Shaping a nanobody against a Deinococcus PqqD family protein

An asparagine sits at the heart of this site on a PqqD family protein from Deinococcus, in the short link between a strand and a helix. Around it lie hydrophobic side chains and a rim of acidic ones. All structures and binding effects described here were predicted; none was measured.

The target sequence, possibly a single domain, was: MNQKYEVNPDVLVTDLDDELALLDPHTSRMYTLNAVGRAIWQALRVGGKREDQLVQVVTQEFDVAASQAQADIRTLLGDLDREGLVRRV

The starting binder, a nanobody, was: QVQLQESGGGLVQTGGSLRLSCKASGRTSSIYSMAWSRQAPGKQREFVASIGVDSGGTYYSGSVKGRFTVSRDNAKETVYLQMNDLKPEDSAVYYCAAGSSPLIANTGDGGIYWGRGTQVTVSS

Predicted complex (target, then binder):
């Protein structure tokens, strides 16, 4: 519950309408976030966030059950951390 | 490698209903989410709704809350968008999209797969 995440500042970012493209310049890997993932990334760019803070961002912007948003955010943060796109702080 | 075919668009009166379908074909085993976005002339594409393939979890934009329902038929690899209480501002080309997770990143192939779109026109 106290774990915060922040974006890796080396990641390059391009807006694609309701999506977001990420490029890791060290691996040349490209990633695309859908509209919900984009909202989460944008919140993390402002500053480090806990999971519960991200749930509030998502449930305020989208119509989704809070438990569903929490599960999806946990999965997303795990994937982004594994790929080195975010880091624990 | 994934192809998406939308259908079900058309002309409808304000207050009416339409049901859109999107069938996925090709390498569909890598699809973990399907979504609907729409684009009106002169505007950016905007998110409408999504559904997770495994979880069944749904997301809706605030503009369609309570009026649209997204659902999926796993056996047919098809996602649906039931649109009720349609308004003129819902007029747009509706696009189906498929991605490798409910929220998130596609790796390896550089993107999300998109269909060609189906026109929905809501008259006053």
């Amino acid at each position: 519950m106290n774990q915060k995440y922040e974006v890796n500042p080396d990641v390059l970012v391009t807006d694609l309408d309701d999506e977001l493209a990420l490029l890791d310049p060290h691996t040349s890997r490209m990633y695309t976030l859908n509209a919900v993932g984009r909202a989460i990334w944008q919140a993390l760019r402002v500053g480090g966030k806990r999971e519960d803070q991200l749930v509030q961002v998502v449930t305020q912007e989208f119509d989704v059950a809070a438990s569903q948003a929490q599960a999806d955010i946990r999965t997303l943060l795990g994937d982004l951390d594994r790929e080195g796109l975010v880091r624990r702080v | 490698q994934v192809q998406l075919q939308e259908s079900g668009g058309g002309l409808v009166q304000t207050g009416g209903s339409l049901r859109l379908s999107c069938k996925a074909s090709g390498r569909t085993s890598s699809i973990y989410s399907m979504a609907w976005s729409r684009q009106a002339p002169g505007k950016q594409r905007e998110f409408v709704a999504s559904i997770g393939v495994d979880s069944g979890g749904t997301y809706y934009s605030g503009s369609v809350k309570g009026r649209f329902t997204v659902s999926r038929d796993n056996a047919k690899e098809t996602v649906y968008l039931q649109m009720n209480d349609l308004k003129p501002e819902d007029s747009a080309v509706y696009y189906c999209a498929a991605g490798s997770s409910p929220l998130i990143a596609n790796t390896g192939d550089g993107g999300i797969y998109w269909g060609r779109g189906t026109q929905v026109t809501v008259s006053s």

Numbering is sequential along each chain, with no antibody scheme applied. Initially, the binder's CDR3 loop ran along target Thr32 to Asn34, its CDR2 residue Tyr59 lay against the target's helices, and its framework met target Asp17 to Glu19. Each trial edited the best design so far, called the parent.

With L103Y and I112V in CDR3, the binder likely ranked alongside the parent. Binder Leu103 had hydrogen-bonded to target Asn34 and nestled against Val36, Asp72 and Leu76; tyrosine engaged only Asp72, through a new hydrogen bond that may have offset the losses. The shorter binder Val112 kept target Thr32 but gave up Glu19 and Asn34.

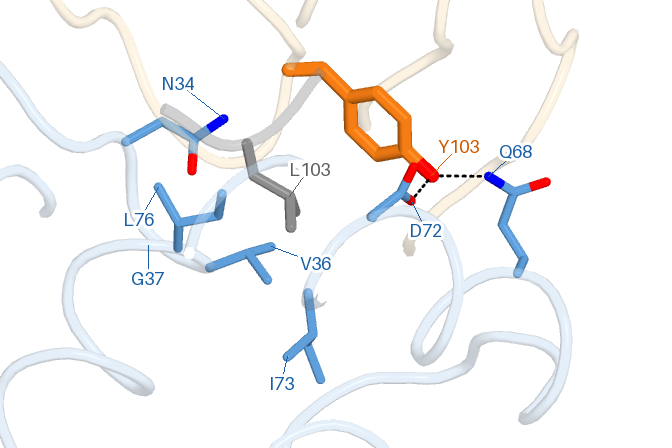
L103Y near target Asn34, Val36, Asp72 and Leu76, with the old side chain gray, the new one orange and target residues blue. Only one of the repeated predictions is pictured each time, with dashes for its possible hydrogen bonds; a bond that most other predictions lack is treated as absent in the text.

In the model, S55D in CDR2 rendered the binder far less sticky toward the target. Binder Ser55 had only grazed target Gln68, yet the variant had no reliable placement. Repulsion from nearby target Asp72 is a plausible cause.

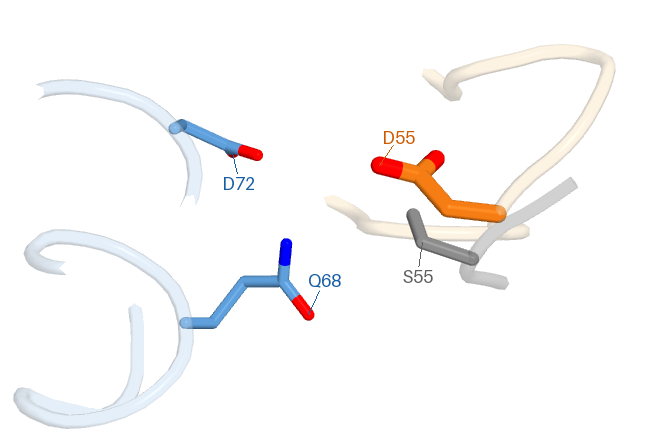
S55D beside target Gln68 and Asp72.

It would seem that Y59H, G108R, G110Y and I112V left predicted affinity much lower, with no dependable complex. Binder Tyr59 had rested against target Val36, Val58, Phe62 and Val64 while hydrogen-bonding to Asp72, which the smaller histidine might not manage. Replacing the CDR3 glycines could also have strained that loop.

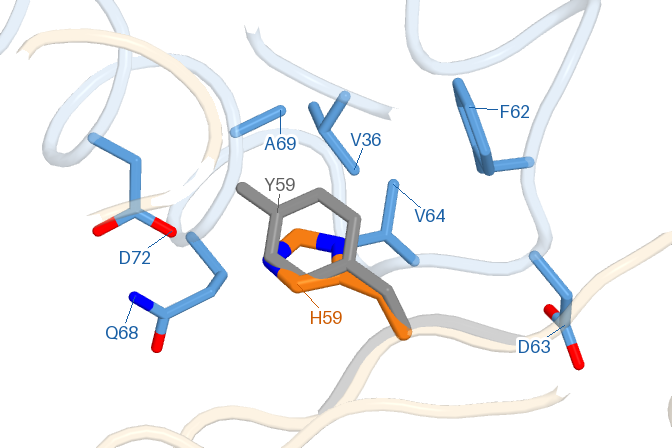
Y59H laid onto the parent's pose, near target Val36, Phe62, Val64 and Asp72.

P102D and T107I, when placed in the parent's CDR3, shifted predicted binding sharply for the worse. The backbone of binder Pro102 had bonded to target Asn34, and binder Thr107 had touched target Tyr31. The variant's position was uncertain; an added negative charge may suit this acidic site poorly, though neither edit was tested alone.

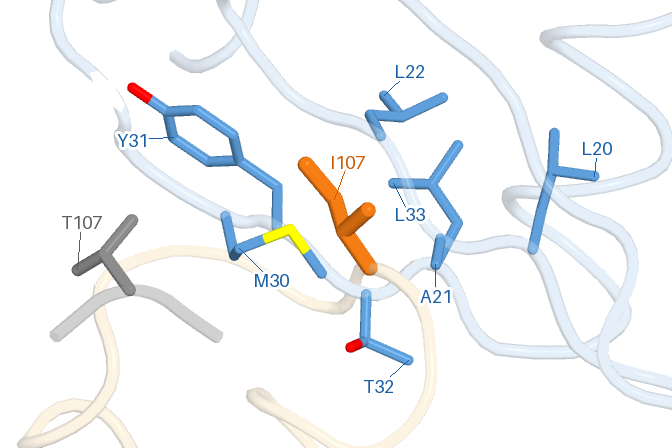
T107I laid onto the parent's pose, near target Met30, Tyr31 and Thr32.

Under S55V, modelled binding was worse. Valine lost the serine's faint contact with target Gln68, while binder Tyr59 lost target Phe62 and binder Trp114 lost target Glu19. A branched, nonpolar side chain may have nudged the binder out of position.

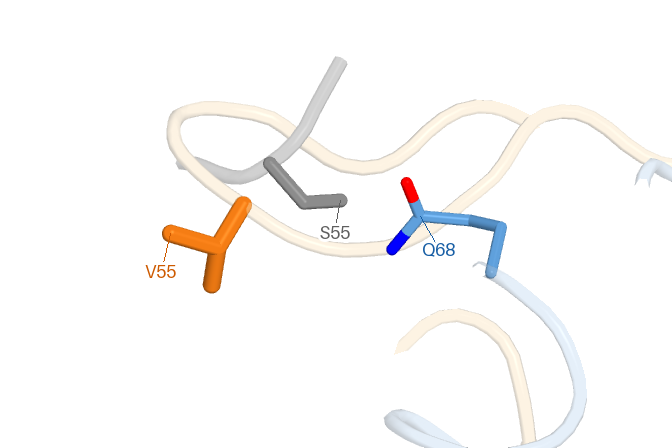
S55V beside target Gln68.

The modelled complex suggested that S100P, P102L, I104F and A105D left binding about unchanged. CDR3 nevertheless slid by one residue. Binder Leu102 took over the pocket lined by target Val36, Asp72 and Leu76, and binder Leu103 moved to target Tyr31, Asp79 and Leu80. Binder Phe104 exchanged the isoleucine's side-chain contacts for a backbone bond to target Thr32, binder Asp105 formed a salt bridge with target Arg29, and binder Pro100 stayed clear. The loop could evidently fit in either register.

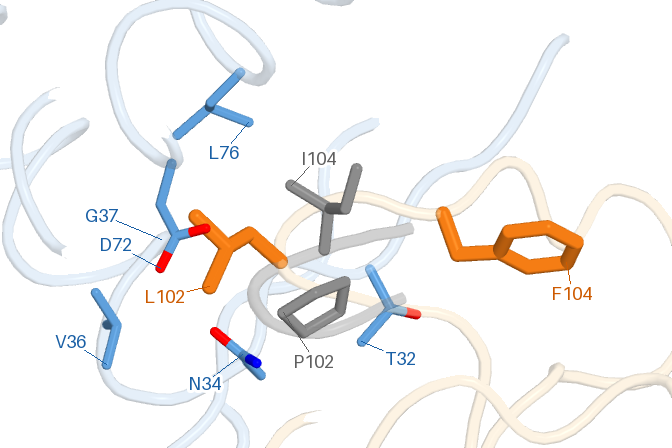
P102L and I104F, with the old binder laid onto the new pose, near target Thr32, Asn34, Val36 and Leu76.

With Y59L alone, the binder likely ranked far below the parent and could not be placed with confidence. Leucine is hydrophobic but lacks both the ring that lay among target Val36, Phe62 and Val64 and the hydroxyl suited to Asp72. Hydrophobicity alone appeared insufficient here.

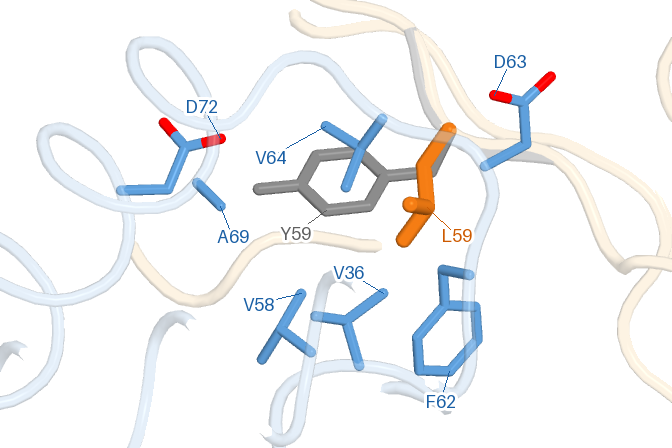
Y59L laid onto the parent's pose, near target Val36, Phe62, Val64 and Asp72.

Y59R, T107D, G108R and G110P rendered the binder much less sticky in the prediction, leaving no settled arrangement. Arginine could in principle pair with target Asp72, but would bring charge into the tyrosine's largely nonpolar surroundings. The CDR3 edits, which replaced flexible glycines and the threonine touching target Tyr31, may have contributed.

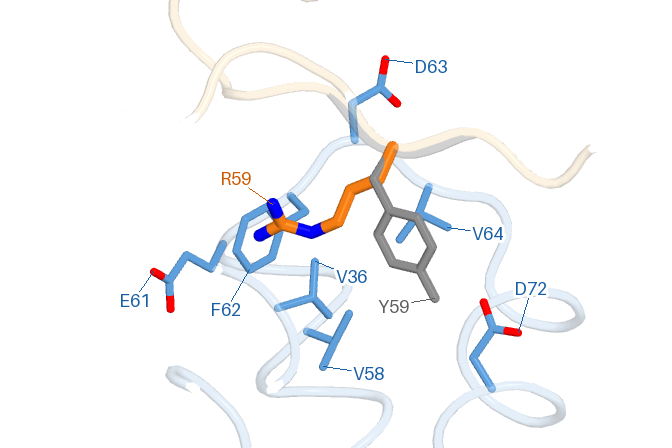
Y59R laid onto the parent's pose, near target Val36, Phe62 and Asp72.

It would seem that L103F, I104L, N106I and T107P left computed affinity about where it was. Binder Phe103 kept the backbone bond to target Asn34 and reached further, to Gly37, Ile40 and Ile73, while binder Leu104 covered target Tyr31, Leu33, Leu76 and Leu80. Binder Pro107 spread along target Arg29 to Tyr31, but binder Ile106 traded a backbone bond to target Thr32 for contact with Glu83. Gains and losses may have cancelled.

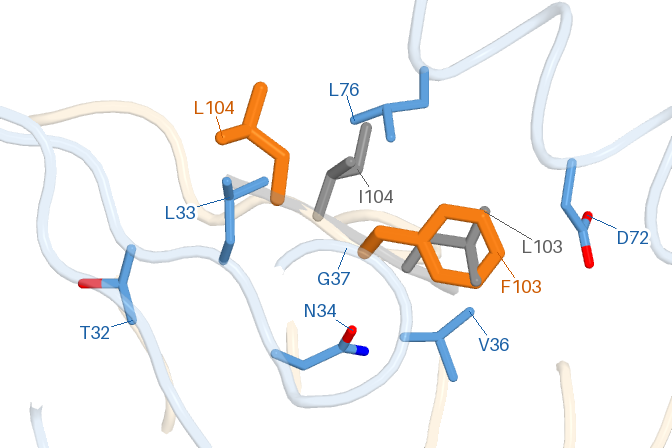
L103F and I104L near target Leu33, Asn34, Val36 and Leu76.

L103P and I112L, introduced together, moved predicted binding very unfavorably, and no convincing complex emerged. Proline lacks an amide hydrogen and restricts the backbone, so it may have distorted CDR3 where Leu103 had met target Asn34. The effect of replacing binder Ile112, beside target Glu19 and Thr32, could not be separated.

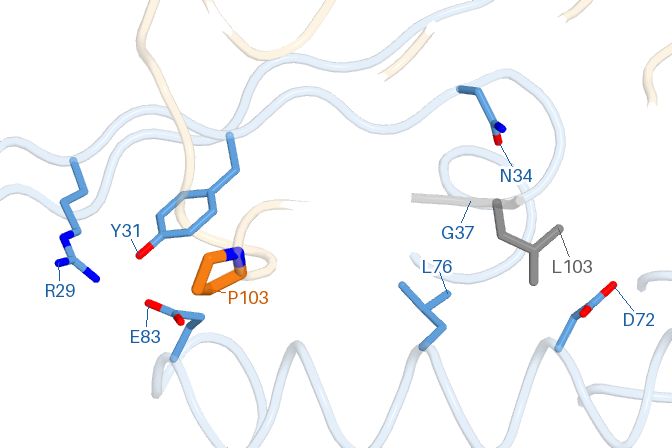
L103P laid onto the parent's pose, near target Asn34, Asp72 and Leu76.

Under G57I in CDR2, expected binding was worse. Isoleucine leaned on target Gln68, which glycine had merely brushed, so the contacts did not explain the decline. The loop may have needed glycine's flexibility.

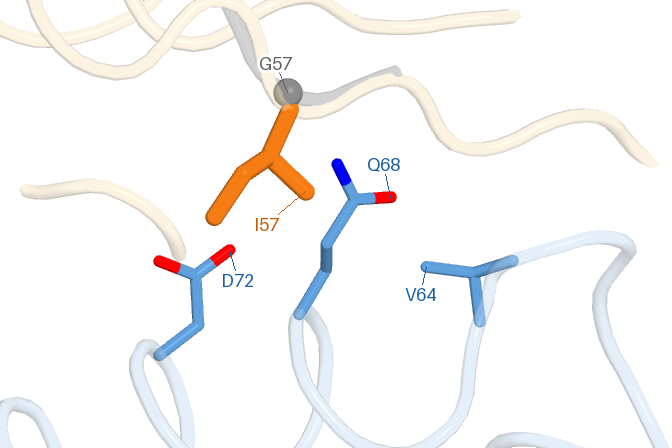
G57I near target Val64, Gln68 and Asp72.

The modelled complex suggested that Y32K and P102F tightened binding, and this variant became the parent. Binder Pro102 had offered only a backbone bond to target Asn34; phenylalanine paired with that residue's backbone and filled the pocket at Val36, Asp72 and Leu76. Binder Leu103 shifted to the neighbouring patch around target Tyr31, Leu33 and Asp79. Binder position 32, in CDR1, made no lasting contact before or after, so the ring is the likelier cause, although it was not isolated.

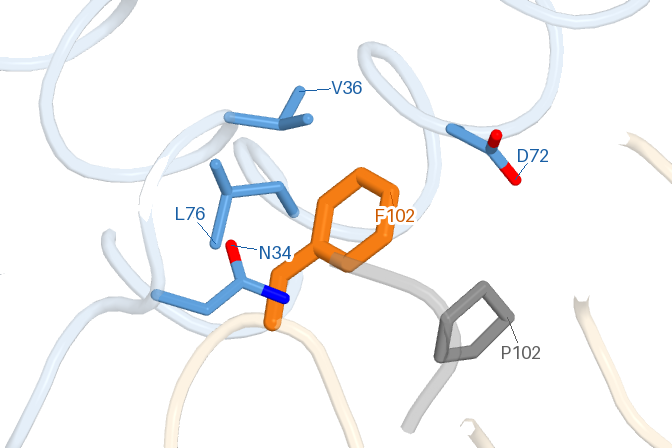
P102F, with the old binder laid onto the new pose, near target Asn34, Val36, Asp72 and Leu76.

With Y59L, F102H, L103M and N106F, the binder likely ranked far below its new parent, without a trustworthy position. Histidine brought polarity to the pocket-filling position, methionine replaced the leucine on the patch, and phenylalanine removed an asparagine bonded to target Thr32. Y59L, already damaging alone, may have sufficed.

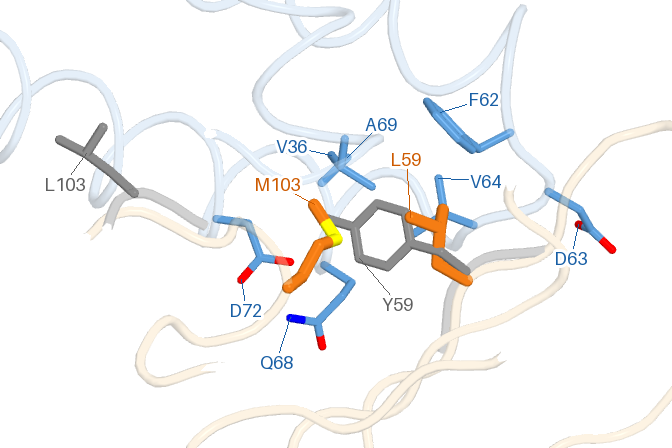
L103M and Y59L laid onto the parent's pose, with target Val36, Phe62, Val64 and Asp72.

In the prediction, Y59F, S101Y, N106T and T107W made the binder far less sticky, and its placement became doubtful. Phenylalanine kept the ring of binder Tyr59 but could not hydrogen-bond to target Asp72. Bulky rings also replaced small CDR3 residues lying close to target Asn34 and Arg29, so the missing hydroxyl was only one candidate.

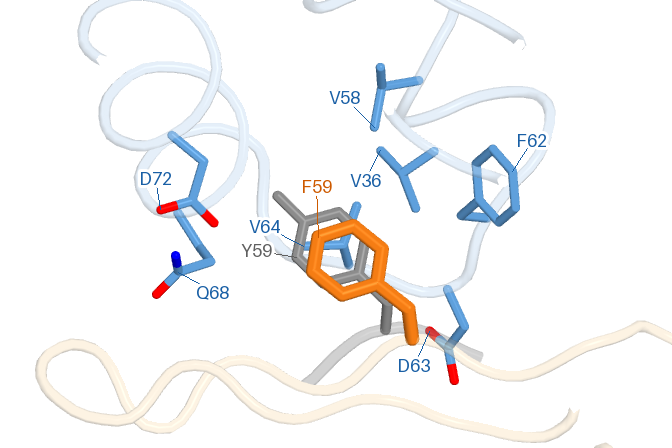
Y59F near target Val36, Phe62, Val64 and Asp72.

It would seem that Y59L and S101D left modelled affinity much lower, again with no secure fit. Binder Ser101 had only skimmed target Asn34, and losing the tyrosine's contacts could account for the result without any effect of the aspartate.

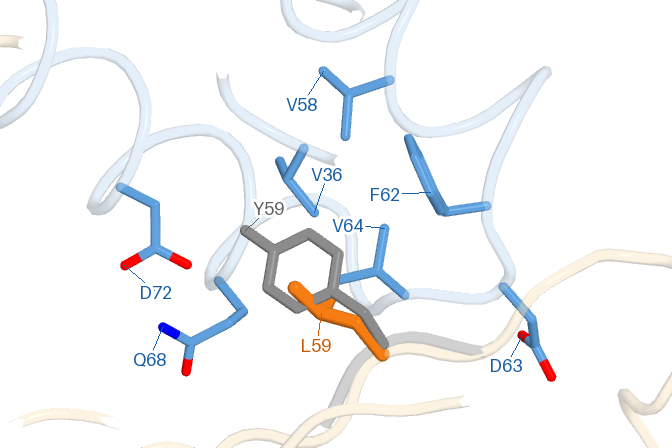
Y59L laid onto the parent's pose, near target Val36, Val58, Phe62 and Asp72.

S33I, I104N, N106E and T107D, when placed in the parent, shifted predicted binding steeply downward and yielded no credible complex. Binder Ser33, in CDR1, had made no regular contact, whereas binder Ile104 and Asn106 had bonded to target Thr32 and Met30. The added carboxylates may have been repelled by the acidic target.

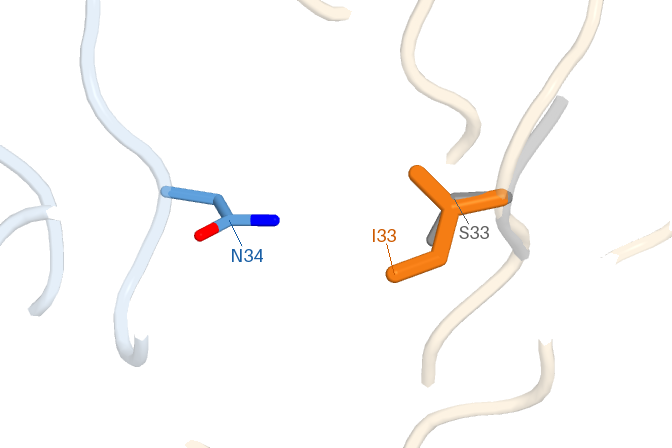
S33I laid onto the parent's pose, near target Asn34.

Under S55T, I104F, N106A and I112R, predicted binding was better, and all were carried forward. Binder Phe104, in place of an isoleucine bonded to target Thr32, spread across target Tyr31, Leu33, Leu76, Leu80 and Leu85 as binder Leu103 returned to target Asn34 and Val36. Binder Arg112 turned a simple contact with target Glu19 into a salt bridge, while binder Arg45 lost its own. Binder Ala106 retained only target Tyr31, and binder Thr55, like serine, grazed target Gln68. The ring and the charge both plausibly helped.

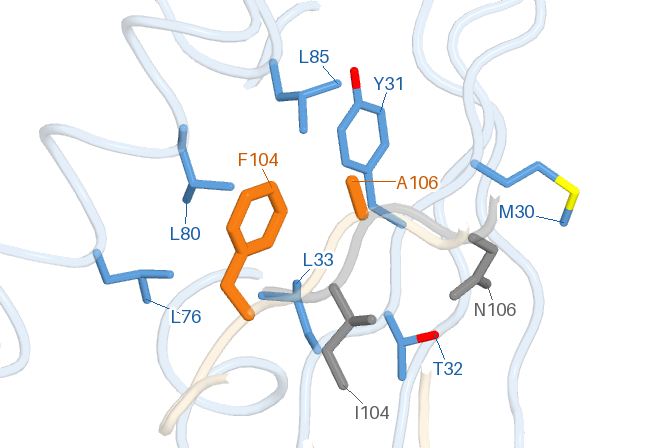
I104F and N106A, with the old binder laid onto the new pose, near target Tyr31, Leu33, Leu76 and Leu80.

The modelled complex suggested that S33I alone tightened binding, and it was kept. Isoleucine only just reached target Asn34, but binder Phe102 regained its backbone pairing with that residue and its contact with Val36. Binder Leu103 again occupied the patch, and binder Phe104 bonded to target Thr32. The benefit was probably indirect, through support of CDR3, and suggests that S33I had not caused the earlier combined loss.

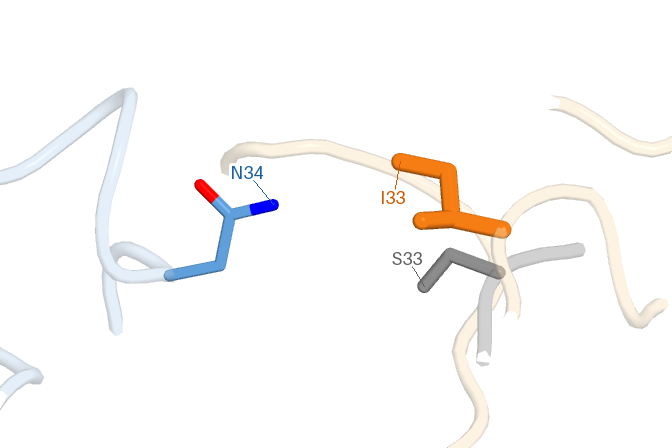
S33I beside target Asn34.

This design was the best overall, carrying Y32K, S33I, S55T, P102F, I104F, N106A and I112R. It had a confidently modelled interface and was predicted to bind far better than the start.

Its sequence was: QVQLQESGGGLVQTGGSLRLSCKASGRTSSIKIMAWSRQAPGKQREFVASIGVDTGGTYYSGSVKGRFTVSRDNAKETVYLQMNDLKPEDSAVYYCAAGSSFLFAATGDGGRYWGRGTQVTVSS

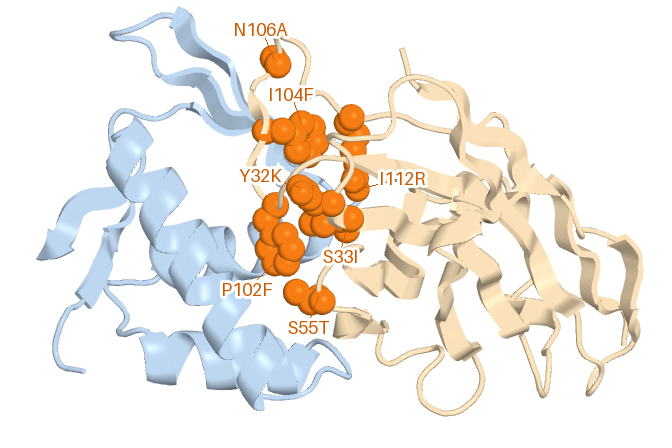
The final complex, with the target pale blue, the binder pale orange and side chains differing from the start as orange spheres.

The predictions favored tyrosine at binder position 59, its ring among target Val36, Phe62 and Val64 and its hydroxyl near Asp72. They favored a CDR3 backbone paired with target Met30, Thr32 and Asn34, presenting large hydrophobic side chains to the Val36 and Leu76 pocket and the Tyr31 and Leu33 patch. Binder Phe102 and Leu103 finally filled these roles, apparently supported by Ile33. The acidic rim suited arginine, with binder Arg45 at target Asp18 and binder Arg112 at target Glu19. The predictions disfavored replacing binder Tyr59, aspartate or valine at position 55, and isoleucine at 57. Less certainly, since these came only in combinations, they disfavored proline at 103 and most added acidic residues in CDR3.